The target is the UPF0102 protein DRJ61_00165 from Acidobacteriota.

Target sequence: MKRRSFGRFGEWAALLWLLIRGYRLRHRNWRGPSGELDLVMSRRGEIVFVEVKARSSGDFGGALGAVNRSKQAALARTASAYLSRFTLWDRPCRFDVIAIERTGRGPGFRVTHQTNAFQPDLGRRM

Starting minibinder sequence: EEEEMKKIKKKVVKFLKKIQKRKKKKNGSKEEIDPEELLSLDDSMEVYMTEEEVKELAEYLLKSQQ

Computed backbone of the complex, before any changes:
Amino acid sequence: MKRRSFGRFGEWAALLWLLIRGYRLRHRNWRGPSGELDLVMSRRGEIVFVEVKARSSGDFGGALGAVNRSKQAALARTASAYLSRFTLWDRPCRFDVIAIERTGRGPGFRVTHQTNAFQPDLGRRM
Amino acid sequence: EEEEMKKIKKKVVKFLKKIQKRKKKKNGSKEEIDPEELLSLDDSMEVYMTEEEVKELAEYLLKSQQ
């Protein structure tokens, strides 16, 4: 239960990070048939699906690690549904990961943004 | 896009000045939020903002997208 509050903070922090860098928000917590997309953003004509990972200070591994293959597949299915729902298959897209980690010093936190963190198969074969 | 980024930076700086004024008034804190650090293009950095401040600035910027 308590870890959900830091997860929500993490999403706000990730959103702020992206907004100040010129990304525009399309949706937050978009629920598709196969799961949920944390943040869907756009920038320079590209659709960016952002997975937000949050952890408290002192955790080892995990938060900055790769998104596992099962999660990648779920995100790909959900992203495909998103692209179909909003007629965006003609747009380039990518999957990013943003990690939010408290530093343990008051309100401080660290943001790490991995652009194009993984490239799942969306069924768009050229 | 460069013009849009200039507008965003201007709004962030303005908002951060307001937050700094509030912090000094509320608790006398001298912790300052450096606009240049927050606006950095680095892939990773430490940020000193409360959850309320983060949410407040994000909401401010979202209203600007309309």
């Amino acid at each position: 239960m308590k870890r959900r509050s830091f997860g929500r903070f993490g999403e706000w922090a990730a959103l702020l990070w992206l907004l100040i860098r010129g990304y525009r928000l399309r949706h937050r917590n978009w629920r598709g048939p196969s799961g949920e997309l944390d943040l869907v953003m756009s920038r320079r004509g590209e659709i960016v699906f952002v997975e937000v990972k949050a952890r408290s200070s002192g955790d080892f591994g995990g938060a900055l690690g790769a998104v596992n293959r099962s999660k990648q597949a779920a995100l790909a299915r959900t992203a495909s549904a998103y692209l179909s729902r909003f007629t965006l298959w003609d747009r380039p897209c990518r999957f990013d990961v943003i990690a939010i980690e408290r530093t343990g010093r008051g309100p401080g936190f660290r943001v790490t943004h991995q652009t194009n963190a993984f490239q799942p198969d969306l069924g768009r074969r050229m | 896009e460069e013009e849009e980024m200039k507008k965003i930076k201007k709004k962030v700086v303005k908002f951060l000045k307001k937050i700094q004024k509030r912090k000094k008034k509320k608790n006398g804190s001298k912790e300052e939020i450096d606009p240049e650090e927050l606006l950095s293009l680095d892939d990773s950095m430490e940020v000193y903002m409360t959850e309320e401040e983060v949410k407040e600035l994000a909401e401010y910027l979202l209203k600007s997208q309309q």

All structures and binding effects here come from computational modelling, not from measurement.

The first variant makes E1N and E51K in the starting design, the initial parent. Binder Glu1 forms a salt bridge with target Arg44, and Glu51 rests on target Phe9. Predicted binding is essentially unchanged, so the parent stays. Asn1 has no steady contact and Lys51 still meets Phe9, suggesting that the terminal salt bridge is dispensable.

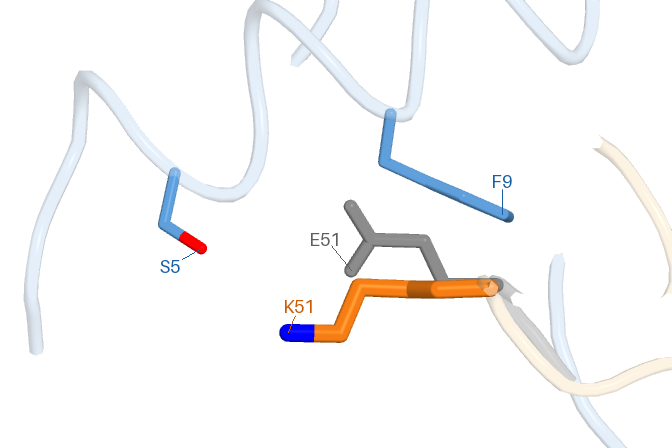
E51K near target Ser5 and Phe9, with the old side chain gray, the new one orange and target residues blue. The close-ups each come from a single predicted structure, whose polar contacts are dashed; a bond that most other predictions lack is treated as absent in the text.

Next come S40A, E46Q and A58Q. The binder's Ser40 backbone hydrogen-bonds to target Arg21, Glu46 pairs with target Arg105 and Arg110, and Ala58 sits against target Trp12 and Leu16. The combination is predicted to diminish binding sharply and is dropped. No reliable complex emerges. Glutamine may be too large and polar for the Ala58 site, but its effect is not isolated.

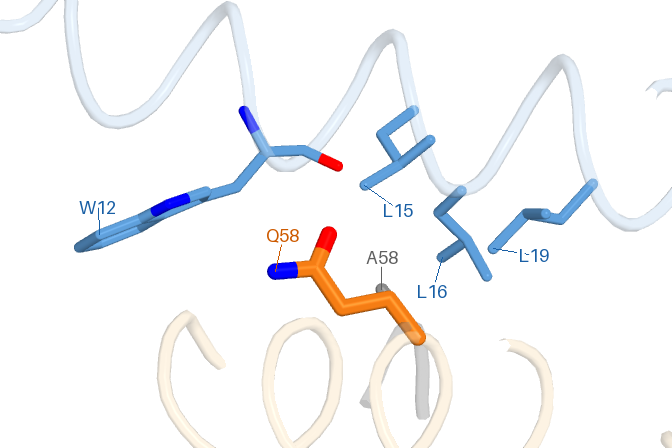
A58Q among target Trp12, Leu15, Leu16 and Leu19.

D43E and E46L replace binder Asp43, which shares a backbone hydrogen bond with target His113, and the arginine-paired Glu46. Modelled binding holds about level, and the parent is retained. Both new residues only graze the target, and binder Ser44 loses its hydrogen bonds. The contacts do not explain why these losses cost so little.

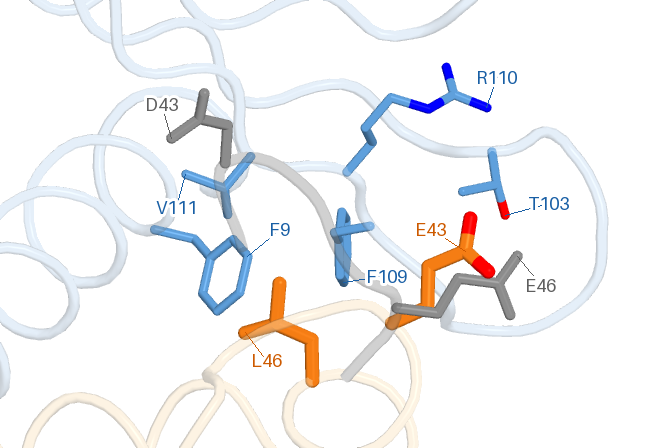
E46L and D43E with target Phe109, Arg110 and Val111, the parent overlaid on the new pose.

M49E, E51M and L61K alter binder residues that lie against target Leu16, Phe9 and Leu19, respectively. This variant is predicted to diminish binding greatly and is discarded. Glu49 only brushes target Phe109, Met51 keeps Phe9, and Lys61 meets target Leu19 and Ile20. Placing charges against a hydrophobic surface is a likely cost.

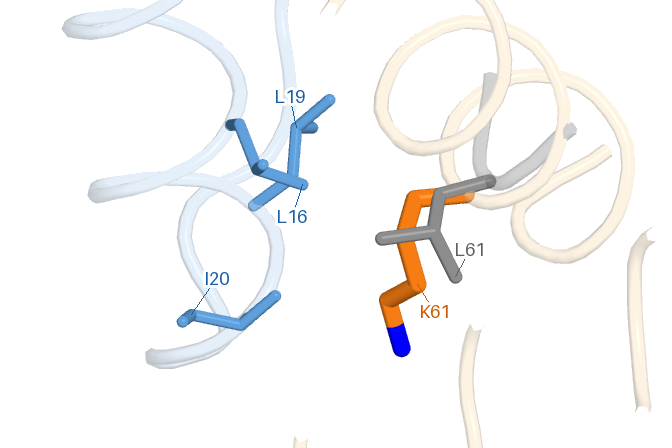
L61K beside target Leu16, Leu19 and Ile20.

Another variant combines E1T, L39V and L61P. Binder Glu1 pairs with target Arg44, Leu39 skims target Ile20 and Arg21, and Leu61 covers target Leu19. The set is predicted to diminish binding severely and is not kept. The binder can no longer be placed with confidence, possibly because proline disrupts its third helix.

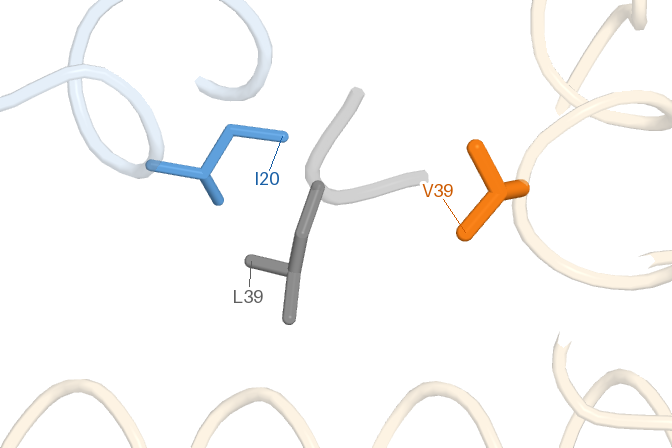
L39V near target Ile20, with the variant overlaid on the parent's pose.

D43F and Y48L flank the binder's strand, where Asp43 bonds to target His113, and Tyr48 hydrogen-bonds to target Arg105 and lies over target Gly108. Together they are predicted to diminish binding, so neither is kept. Phe43 preserves the backbone bond, but Leu48 makes little contact and binder Glu46 disengages from target Arg110. Losing tyrosine's ring and hydroxyl may contribute.

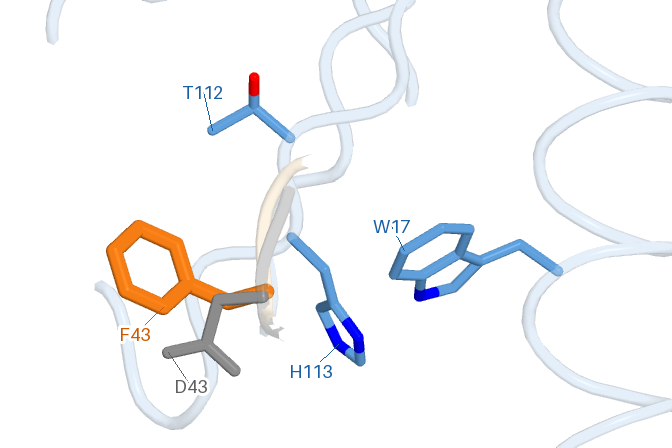
D43F beside target Trp17, Thr112 and His113.

S44Q, V47W, E51W and V54Y follow. Binder Ser44 bonds to target Val111 and Thr112, Val47 pairs with target Phe109, and Glu51 touches target Phe9. Val54 nestles among target Phe9, Trp12, Ala13, Leu16 and Phe109. Predicted to diminish binding sharply, the variant is dropped. Tyr54 retains only Leu16, and the hydrogen bonds at binder positions 44 and 47 disappear. The added bulk probably prevents close seating.

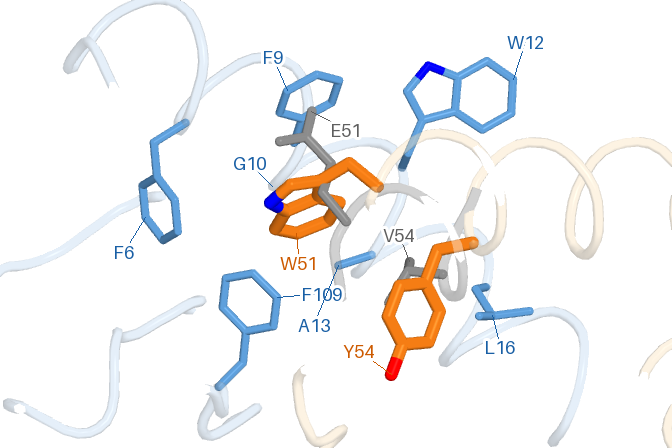
V54Y and E51W with target Phe9, Trp12, Ala13, Leu16 and Phe109.

In the binder's third helix, K55F and L57V change residues touching target Trp12 and Leu16, respectively. The pair is predicted to diminish binding, and the parent stands. Both contacts persist, but binder Ala58 loses Leu16. Valine, shorter and less suited to helices, may unsettle the local packing.

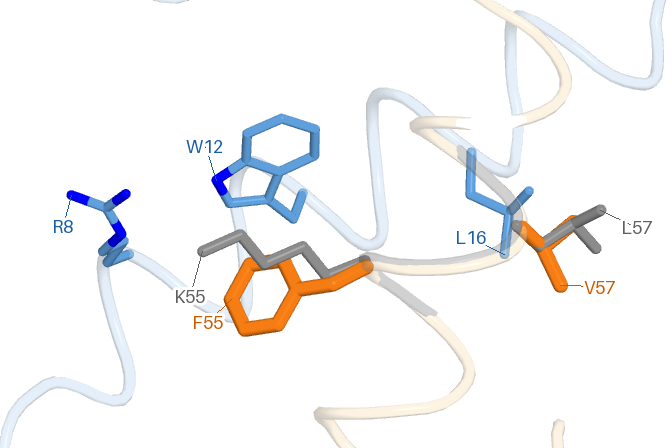
K55F and L57V near target Arg8, Trp12 and Leu16.

The next variant carries E1Y, S40Y, D43N and Q65E. The first three positions contact target Arg44, Arg21 and His113, while binder Gln65 hydrogen-bonds to target Tyr23, Arg24 and Leu25. These substitutions are predicted to diminish binding and are set aside. The first three keep their partners, and Tyr1 adds a bond to target Arg43, but Glu65 loses its bonds. A plausible cause is that glutamate cannot donate hydrogen bonds to backbone carbonyls.

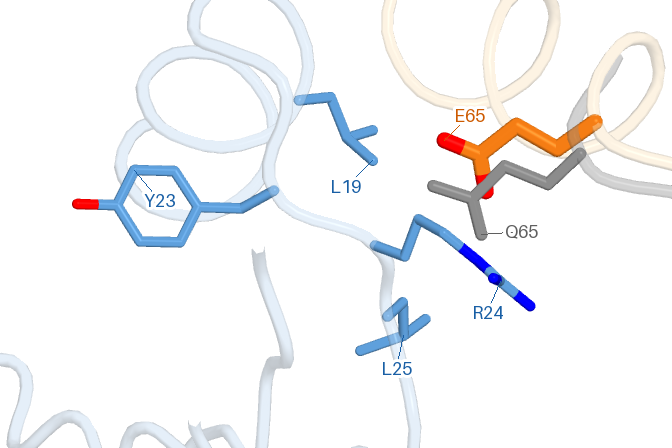
Q65E beside target Leu19, Tyr23, Arg24 and Leu25.

V47I, M49K and K55R act on binder residues contacting target Phe109, Leu16 and Trp12, respectively. The trio is predicted to diminish binding and is not adopted. Ile47 adds target Val111 and Arg55 keeps Trp12, but Lys49 leaves Leu16 and binder Ser44 loses its hydrogen bonds. Charge at position 49 may again suit the nonpolar surroundings poorly.

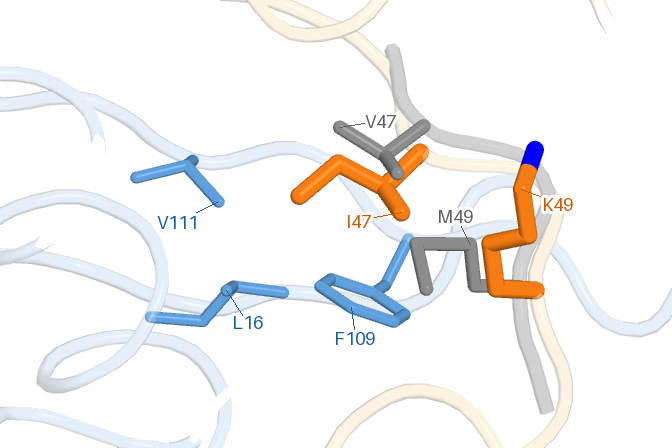
V47I and M49K with target Leu16, Phe109 and Val111.

With M5A, E51H and V54Y, the affected binder residues are Met5 on target Arg21, Glu51 on target Phe9, and the enclosed Val54. The variant is predicted to diminish binding greatly and is discarded. It yields no dependable pose. Both variants containing Tyr54 fare badly, hinting at a pocket too small for the ring, though neither tests it alone.

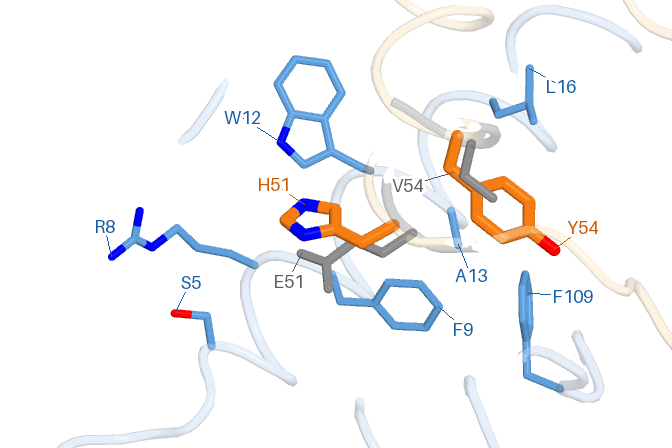
V54Y and E51H near target Phe9, Trp12, Leu16 and Phe109.

L38A, D43T and M49F replace binder residues that meet target Ile20 and Arg21, His113, and Leu16, in that order. This set is predicted to diminish binding, leaving the parent in place. Thr43 keeps its backbone bond, but Ala38 hardly reaches its partners and Phe49 loses Leu16. Poorer coverage of the target helix is a likely reason.

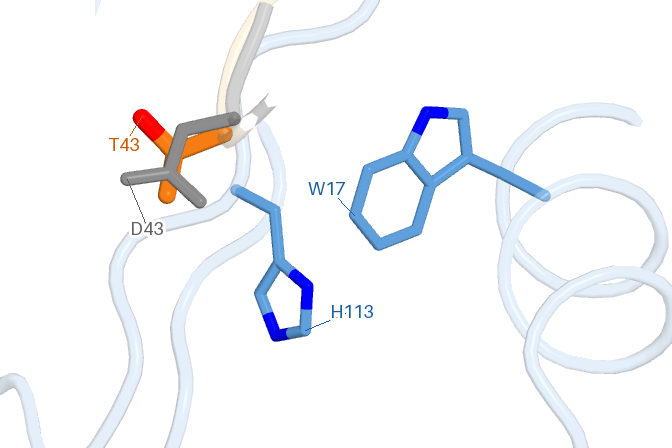
D43T beside target Trp17 and His113.

E46H, E51R, K55H and L61V change the binder's arginine-paired Glu46 and its contacts with target Phe9, Trp12 and Leu19. They are predicted to diminish binding and are dropped. His46 hydrogen-bonds to target Arg110 without salt bridges, and the other three keep their partners, while binder Ser44 and Gln65 lose hydrogen bonds. Since Leu46 was tolerated earlier, the lost charge alone is an unlikely explanation.

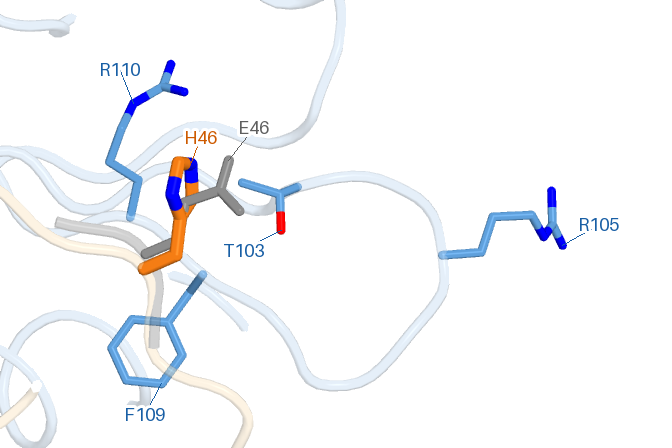
E46H among target Thr103, Arg105, Phe109 and Arg110.

L41A is then paired with V47I. Binder Leu41 has no steady contact, and Val47 meets target Phe109 through packing and a backbone bond. The pair is predicted to boost binding and becomes the parent. Ala41 takes over from binder Ser40 in bonding to target Arg21, while Ile47 keeps Phe109 and reaches target Trp17. The loop may settle better and isoleucine may fill more space, although V47I did not rescue its earlier combination.

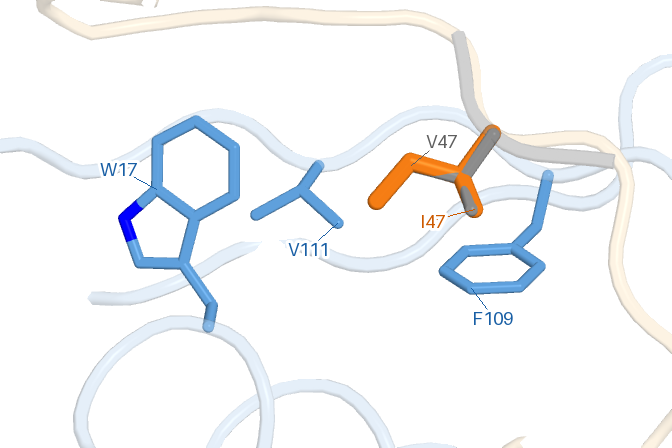
V47I beside target Trp17, Phe109 and Val111.

On this parent come K30E, D43N and L57F. Binder Lys30 has no steady partner, Asp43 bonds to target His113, and Leu57 touches target Leu16. The variant is predicted to boost binding, and all three substitutions carry forward. Glu30 stays free, Asn43 keeps the bond, and Phe57 spans target Leu16 and Ile20. That wider coverage may outweigh looser contacts of binder Ile47 with Trp17 and binder Met49 with Leu16, but it is not tested separately.

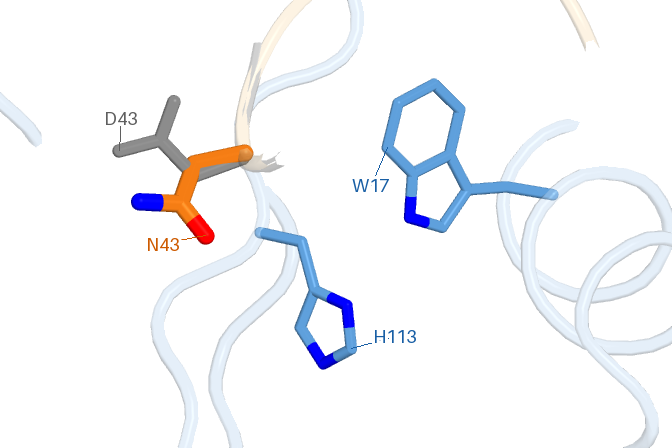
D43N near target Trp17 and His113.

V13K, Q20A, E31L and M49L involve three binder positions without steady contacts, plus Met49, which now only grazes target Leu16, Pro107 and Phe109. Predicted to boost binding, this variant becomes the parent. The new residues engage the target no more than the old, though binder Glu46 gains packing against target Arg110. The contacts offer no clear explanation; an effect on the binder's own fold is possible.

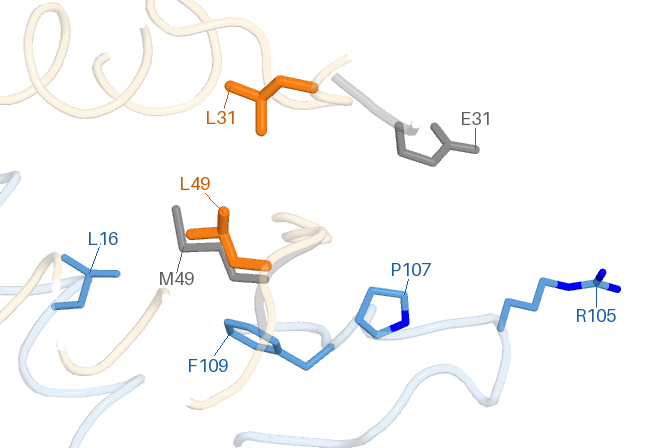
M49L and E31L with target Leu16, Arg105, Pro107 and Phe109.

S44E and K55W replace binder Ser44, bonded to target Val111 and Thr112, and Lys55, which lies on target Trp12. Predicted binding scarcely moves, so the parent remains. Glu44 trades the hydrogen bonds for a salt bridge with target Arg110, perhaps an even exchange, and Trp55 stays on Trp12.

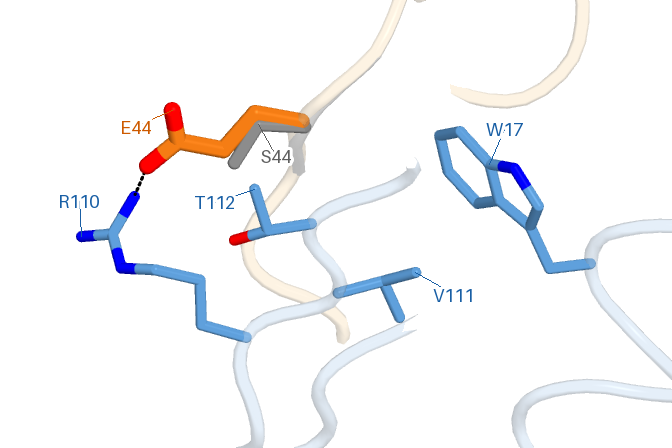
S44E among target Trp17, Arg110, Val111 and Thr112.

The best design carries V13K, Q20A, K30E, E31L, L41A, D43N, V47I, M49L and L57F. Together these are predicted to boost binding greatly over the start, with a confidently modelled interface.

Final sequence: EEEEMKKIKKKVKKFLKKIAKRKKKKNGSELEIDPEELLSADNSMEIYLTEEEVKEFAEYLLKSQQ

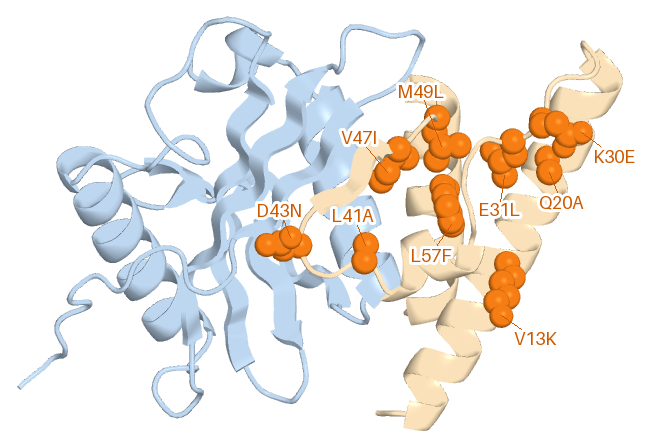
The final complex, with the target pale blue, the binder pale orange and substituted side chains as orange spheres.

The predictions favor a binder that covers the target's hydrophobic helix from Phe9 to Ile20 with closely fitted side chains, although every preference is inferred from grouped substitutions. On the binder, that means small residues at 54 and 58, phenylalanine at 57, and leucines at 38, 61 and 62. An uncharged aliphatic residue suits 49, alanine suits 41, and glutamine at 65 can donate a hydrogen bond to the target backbone.

They also favor backbone pairing of binder residues 43, 45 and 47 with target His113, Val111 and Phe109. Along this stretch, binder Met45, Ile47 and Tyr48 supply packing, while positions 43, 44 and 46 tolerate some variation. The changes to avoid are those that accompany weaker predicted binding: bulk at binder positions 54 or 58, charge at 49, 61 or 65, proline in the third helix, and smaller side chains at 38, 48, 57 or 61.